Substitutions in a minibinder against a Urinicoccus metallopeptidase family protein

The target was a metallopeptidase family protein from Urinicoccus.

Target sequence: MFTIEEVQELLDEAALRLPQGIFDGLTGGVILSEEEVYHPEDLNHDLLIMGQYQVDSFGSRIVIYYGSLMKVYGNESRGFLYQEVEKLLHHELRHHIERLAGVNDLAEEDAVFLEGYRKGHHE

Starting binder sequence: DDDIIDEFIKDIFEIALIAFAKNEENYDLIINSDDDDEELFQLIKDYAKEKFGFDFSDFSEEKLKKKYKEVLKKLKANFKLPIFSP

Co-folded model of the target and the binder:
């Protein structure tokens, strides 16, 4: 298990390793939330949301969910958790870059994953 | 960990190239280019910097050029028809 401060340190380290300007236009930055979040279509308490790219009238932001990360990775090593946090940050940043560039390929990949989850658990 | 960052940088470059190609004049440049077109490669890097502020200068040009050639091959092989809207 890791404290939220320890996960914030991992997230900050992952962000500092990225080239300058990748965060340009991400007006709300990267937020680490205490919450444990489940997808609205979750059926069995096993479809967690680890992070989100959010856009509204005030701007855009990435939210990383500490509670969700601990639920899934809380018993893993620090090195393993760092790699998962790094990949998660990159995944959400890809949404941001796709939005700036006017492409939607990652959103389609997420939709295909969700459709597979529903078919595997629904009915 | 270097592999994780390398893959992310390559993904960003691919996104930039795909977005660059959505303009028909730019698409024509890509289709008619050689695999090692240095001027086009630099145009795409400049586009990424202008469009979303991403500076590739600290990342290996050799790795970027490898990704560039890979994406060009995919685009040229697929023979996409133009999407026309009335």
């Amino acid at each position: 298990m890791f404290t939220i401060e320890e996960v914030q340190e991992l997230l900050d380290e992952a962000a500092l390793r990225l080239p300058q300007g990748i965060f340009d236009g991400l007006t709300g930055g990267v937020i680490l939330s205490e919450e444990e979040v489940y997808h609205p279509e979750d059926l069995n308490h096993d479809l967690l949301i680890m992070g989100q790219y959010q856009v509204d009238s005030f701007g855009s932001r990435i939210v990383i969910y500490y509670g969700s990360l601990m639920k899934v990775y809380g018993n893993e090593s620090r090195g393993f958790l760092y790699q998962e946090v790094e990949k998660l940050l990159h995944h959400e940043l890809r949404h941001h870059i796709e939005r700036l560039a006017g492409v939607n390929d990652l959103a389609e990949e997420d939709a295909v994953f969700l459709e597979g989850y529903r078919k595997g658990h629904h009915e | 960990d270097d592999d994780i960052i390398d893959e992310f940088i390559k993904d960003i470059f691919e996104i930039a190239l795909i977005a660059f190609a959505k303009n028909e004049e730019n698409y024509d440049l890509i289709i008619n280019s050689d695999d090692d077109d240095e001027e086009l490669f630099q145009l795409i890097k400049d586009y990424a910097k202008e469009k979303f502020g991403f500076d590739f200068s600290d990342f290996s040009e050799e790795k970027l050029k490898k990704k560039y050639k890979e994406v060009l091959k995919k685009l040229k092989a697929n023979f996409k028809l133009p999407i026309f809207s009335p």

Every structure and every judgment about binding here came from computation rather than experiment.

1. K45L, in the binder's third helix, ranked about level with the starting design, which remained the working design. Neither lysine nor leucine kept a contact with the target. The binder shifted and its A19 lost contact with target A101, but removing a charge outside the interface made no clear difference.

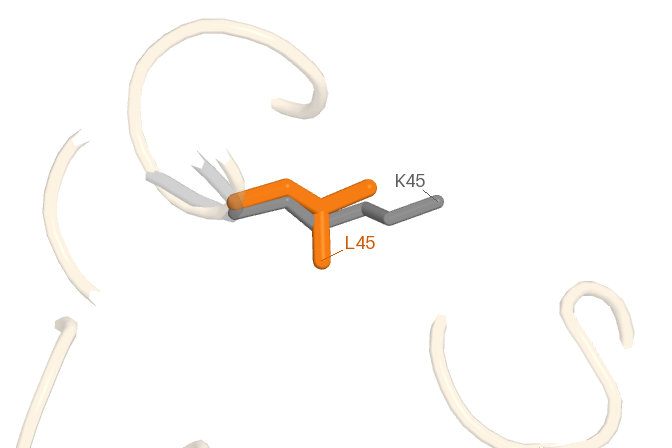
K45L, with the old binder laid onto the new pose, the old side chain in gray and the new in orange; target residues, blue in close-ups, are too distant to appear here. Each close-up shows one of several predicted models, with close polar atoms joined by dashes; only those that persist from model to model count as bonds in the text.

2. I4L, in the binder's first helix, left predicted affinity essentially unchanged. Isoleucine had rested against target Q83, E86 and K87; leucine kept the last two, and binder F52 lost contact with target I97. The site appeared to tolerate a differently branched side chain of the same size. The substitution was not kept.

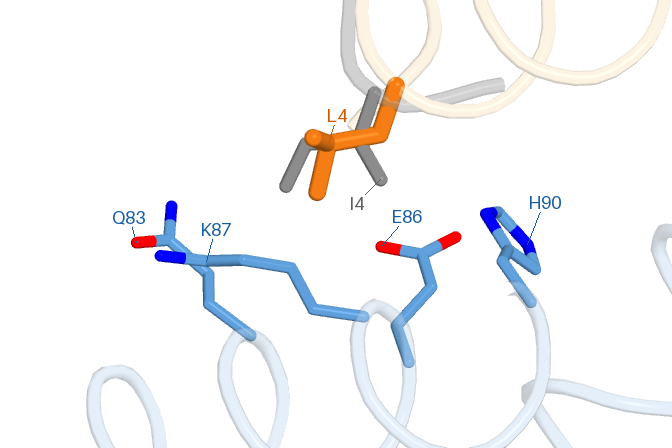
I4L beside target Q83, E86, K87 and H90.

3. F8M brought a large predicted loss. On the first helix, binder F8 had nestled among target L18, I22, H90 and L93, a mostly hydrophobic pocket. With methionine, the binder could not be placed reliably on the target. Methionine is also nonpolar, so hydrophobicity alone seemed insufficient, and the broad, rigid ring probably mattered.

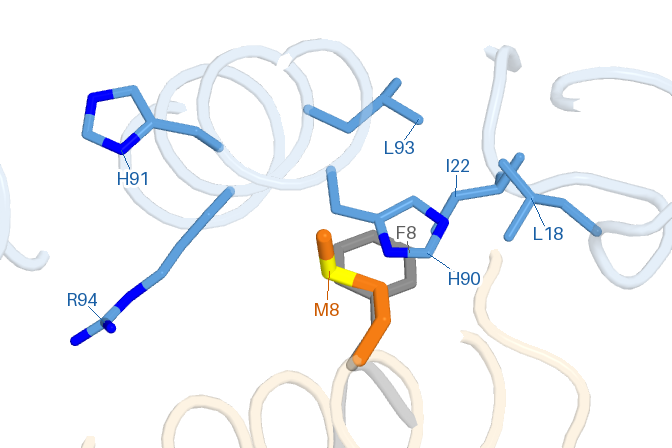
F8M laid onto the earlier design's pose, among target L18, I22, H90, H91, L93 and R94.

4. F8N ranked far worse than the working design and likewise gave no trustworthy bound arrangement. Asparagine is small and polar. It would probably leave the phenylalanine's pocket underfilled while offering an amide to leucine and isoleucine side chains that cannot hydrogen-bond with it. The binder kept F8.

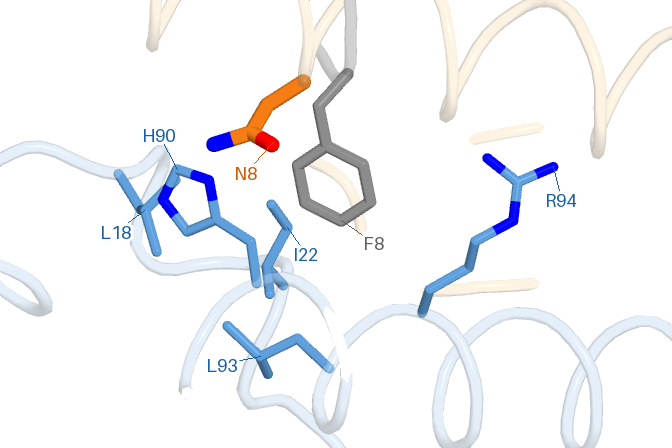
F8N with target L18, I22, H90, L93 and R94.

5. With I4F, predicted affinity was lower. Phenylalanine touched target Q83, E86 and K87 just as isoleucine had, but the binder moved. Its F52 lost target I97, while its F54 left target P19 and I22 for I97. The larger ring may have been accommodated at the expense of packing elsewhere.

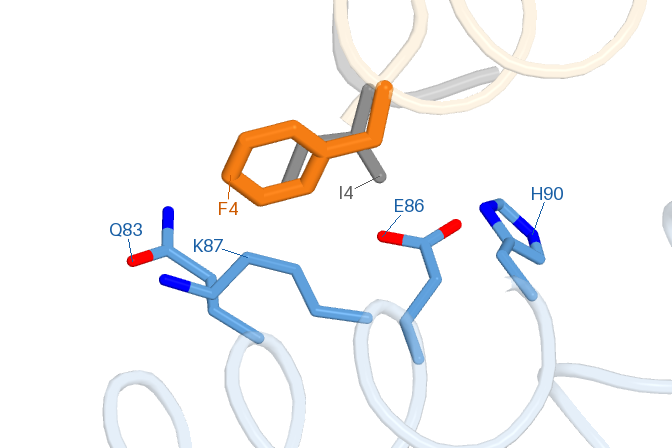
I4F next to target Q83, E86, K87 and H90.

6. F52Q lowered predicted affinity sharply. From the third helix, binder F52 had covered target I97, L100 and A101, whereas the glutamine mutant had no dependable placement. A polar amide was presumably a poor partner for this patch of three nonpolar side chains.

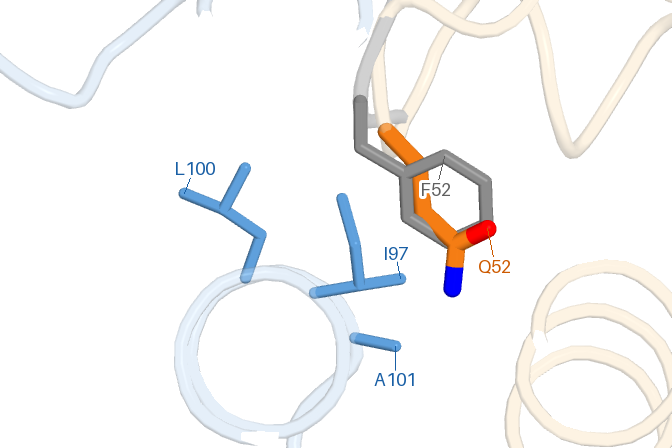
F52Q laid onto the earlier design's pose, with target I97, L100 and A101.

7. S33A, in a binder loop, ranked better and became the working design. Neither serine nor alanine made a lasting target contact. The binder repositioned, losing the contact between its I12 and target I22 and the hydrogen bond from its K22 to the backbone of target G102. Its D1 also approached the similarly negative target E86. These changes did not explain the predicted gain.

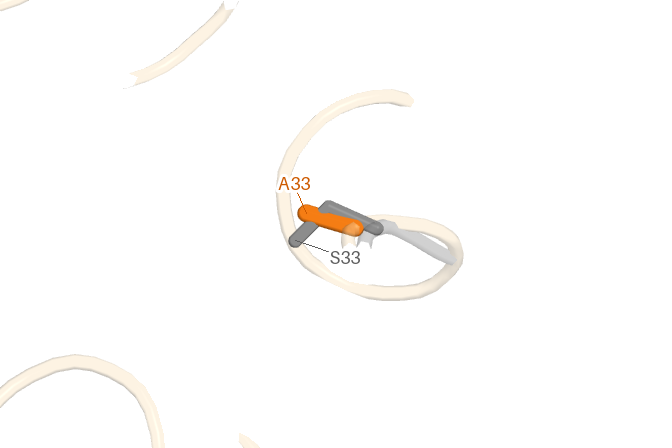
S33A, with the old binder laid onto the new pose and no target residue near enough to draw.

8. I4Y produced a predicted loss against the new working design. Tyrosine retained target Q83 and K87 but lost E86, and the binder shifted. Its D1 no longer sat close to target E86, but any relief from repulsion was evidently not enough. Together with I4F, this suggested that an aromatic ring was too bulky at binder position 4.

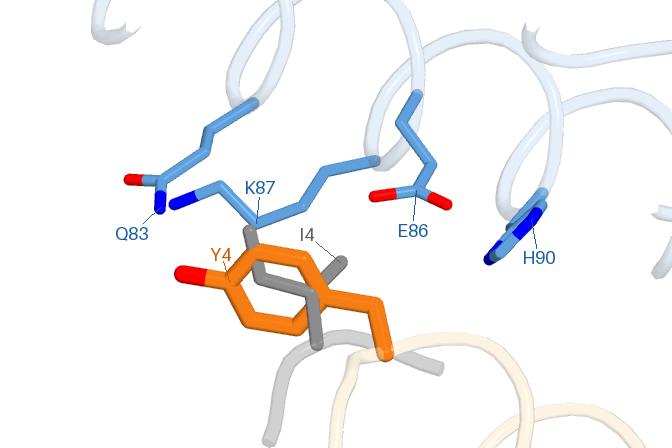
I4Y alongside target Q83, E86, K87 and H90.

9. The double mutant I12W/I83Y ranked far worse, and its position on the target was uncertain. Binder I12, on the first helix, had lain against target I97, while binder I83 sat in a loop without a persistent contact. Crowding by the large tryptophan was a plausible cause, but neither substitution was tested alone.

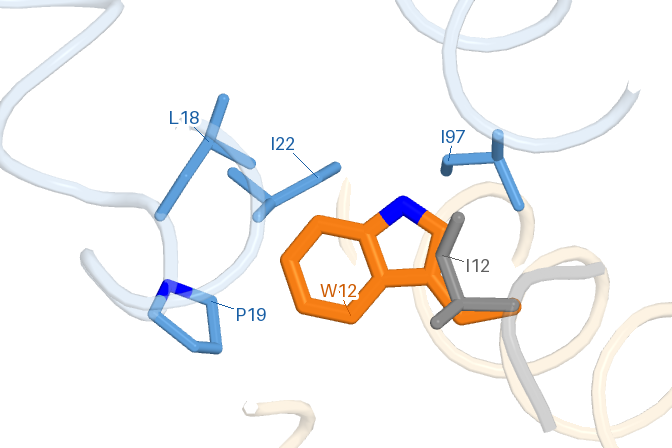
I12W with target L18, P19, I22 and I97.

10. Predicted affinity fell with I15V. Binder I15 had reached from the first helix to target R94, I97 and E98; valine, one carbon smaller, touched only E98, and the binder shifted. Arginine and glutamate have nonpolar stretches below their charged tips, and isoleucine probably bridged these and target I97 more fully in this design.

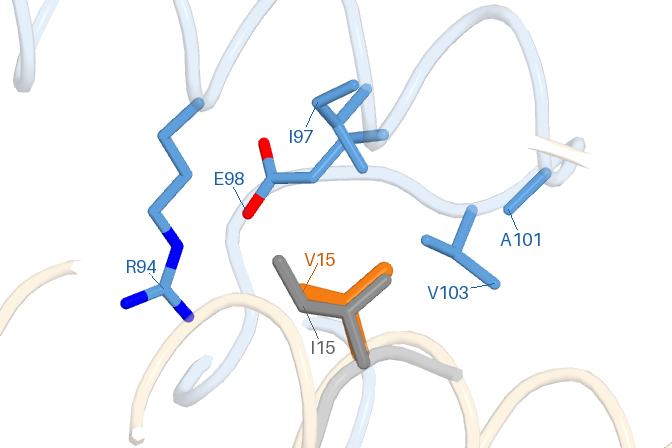
I15V facing target R94, I97, E98, A101 and V103.

11. K22Y/F52L ranked worse. On the binder's first helix, K22 had only grazed target V103, and tyrosine instead settled against target L106. Leucine at binder position 52 held target L100 and A101 but no longer reached I97. Thinner coverage of that patch may have outweighed the new contact, although the two effects could not be separated.

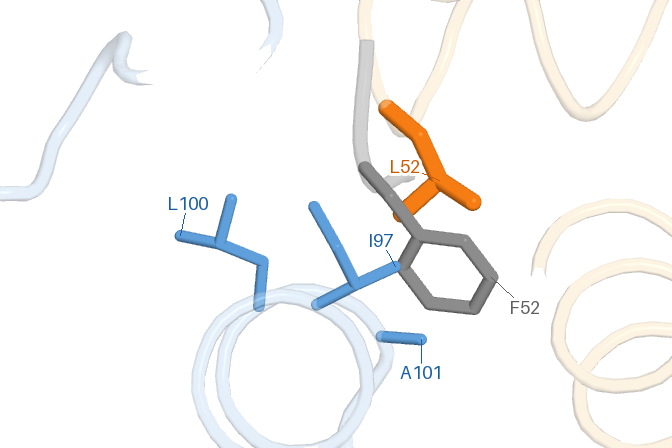
F52L beside target I97, L100 and A101.

12. F52K gave a large predicted loss, with no reliable model of the complex. Lysine replaced the ring that had covered target I97, L100 and A101. Burying a charge without a partner is costly, and this result, like F52Q, suggested that the patch needed a nonpolar side chain.

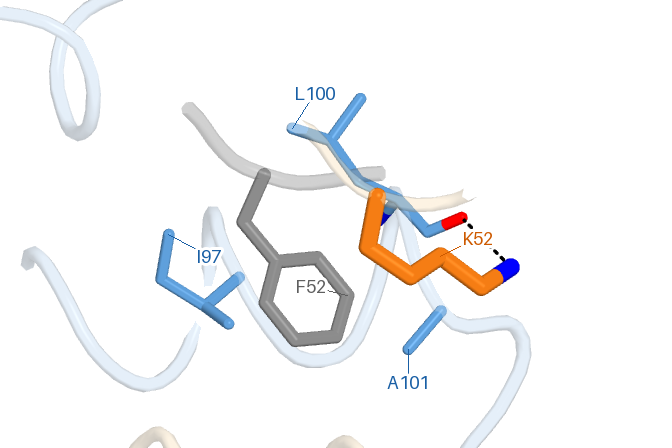
F52K with target I97, L100 and A101.

13. I5L raised predicted affinity and joined S33A in the working design. Both isoleucine and leucine leaned from the first helix against target R17. The new contact was elsewhere, a backbone-to-backbone hydrogen bond between binder G53 and target I22. Leucine generally suits helices better than isoleucine and may have helped the binder settle, but its own contacts did not explain the result.

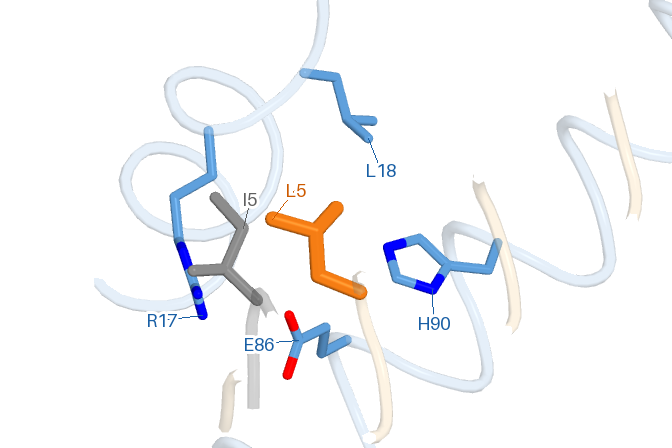
I5L near target R17, L18, E86 and H90.

14. D1S/I18K delivered a predicted gain, and both substitutions were carried forward. At the binder's N terminus, D1 had only brushed target R17, Y82, Q83 and E86, whereas S1 hydrogen-bonded through its backbone to R17 and E86. On the first helix, binder I18 had lacked a steady partner, whereas K18 formed a salt bridge with target D105. Binder D11 also gained contact with target R94, and binder K22 hydrogen-bonded to the backbone of target A101, although binder E14 came near the like charge of target D105. Removing a negative charge near one acidic residue and adding a positive charge near another could both have helped; neither change was isolated.

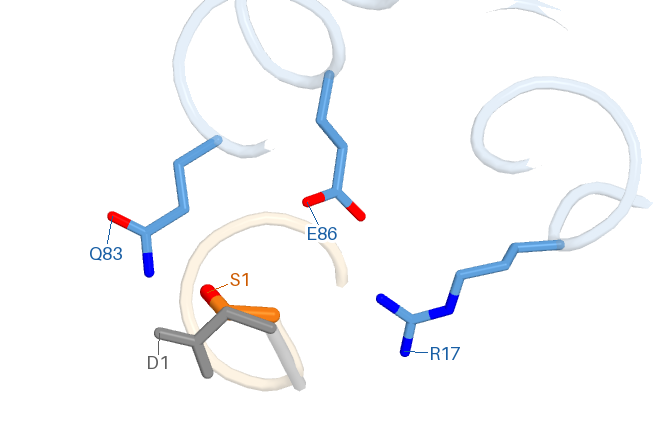
D1S with target R17, Q83 and E86.

15. I4N made no appreciable difference to the ranking and was not adopted. In place of isoleucine's packing against target Q83, E86 and K87, asparagine hydrogen-bonded to Q83, including its backbone, and to E86, while still touching E86 and K87. Binder F8 also gained target I97. The new bonds may only have repaid the cost of taking the amide out of water.

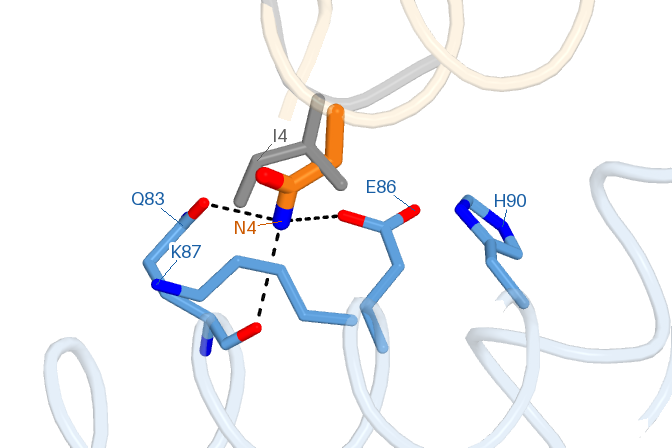
I4N among target Q83, E86, K87 and H90.

16. I15V, now made in the working design carrying D1S/I5L/I18K/S33A, ranked about the same. Valine kept target I97 and E98 but lost R94. That arginine gained a salt bridge with binder E14, while also lying near the positive binder K18. The retained I97 contact and the new bridge may explain why valine cost less than in mutant 10. The working design kept isoleucine.

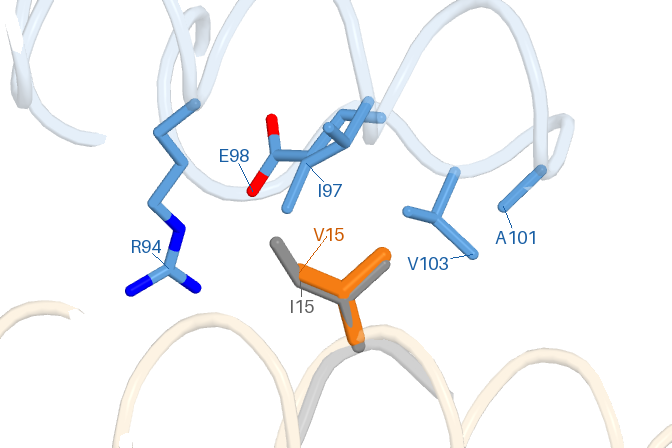
I15V with target R94, I97, E98, A101 and V103.

17. F54I made predicted affinity much lower. From a binder loop, F54 had lain across target P19 and I22, but isoleucine reached only I22. The backbone hydrogen bonds from binder G53 to target I22 and from binder S1 to target R17 also disappeared. Aromatic rings often pack well against proline, and this one may also have held the loop in place.

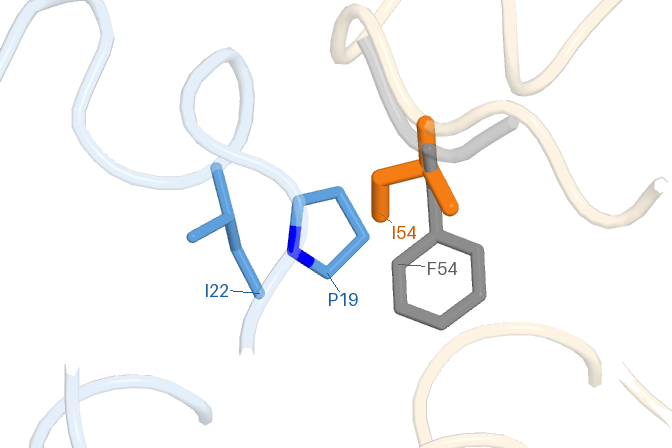
F54I with target P19 and I22, the old binder laid onto the new pose.

The best design overall was mutant 14, carrying D1S/I5L/I18K/S33A. It ranked far better than the starting design, and its interface was predicted with confidence.

Final binder sequence: SDDILDEFIKDIFEIALKAFAKNEENYDLIINADDDDEELFQLIKDYAKEKFGFDFSDFSEEKLKKKYKEVLKKLKANFKLPIFSP

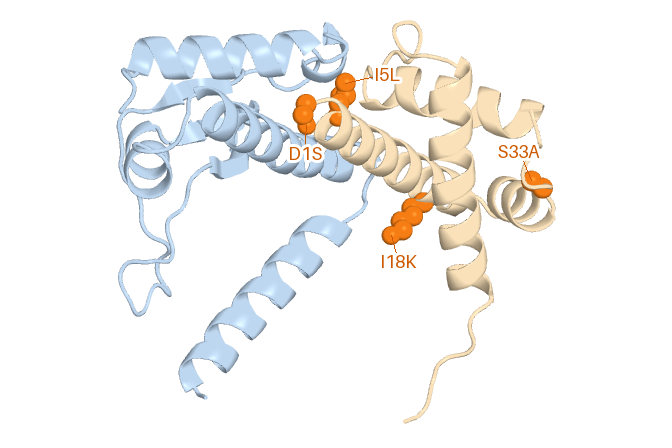
The final complex, with the target in pale blue, the binder in pale orange and the side chains of D1S/I5L/I18K/S33A as orange spheres.

Against this target, the predictions favored three binder phenylalanines on largely nonpolar surfaces: F8 among target L18, I22, H90 and L93; F52 over target I97, L100 and A101; and F54 against target P19 and I22. Every single substitution tried at these positions caused a large predicted loss, even to nonpolar methionine at 8 or isoleucine at 54. Isoleucine was the safer choice at binder position 15, where the cost of valine depended on the rest of the design. Binder position 4 accepted medium-sized side chains, polar or nonpolar.

Around that core, the predictions favored binder S1 and K18 as a pair, with backbone hydrogen bonds to target R17 and E86 at one end and a salt bridge to target D105 at the other. Binder D2 retained its salt bridge with target R17. Binder L5 and A33 were also preferred, although neither was among the final interface contacts. The predictions argued against aromatic rings at binder position 4, polar side chains at 8 and 52, a charge at 52, and the combinations I12W/I83Y and K22Y/F52L.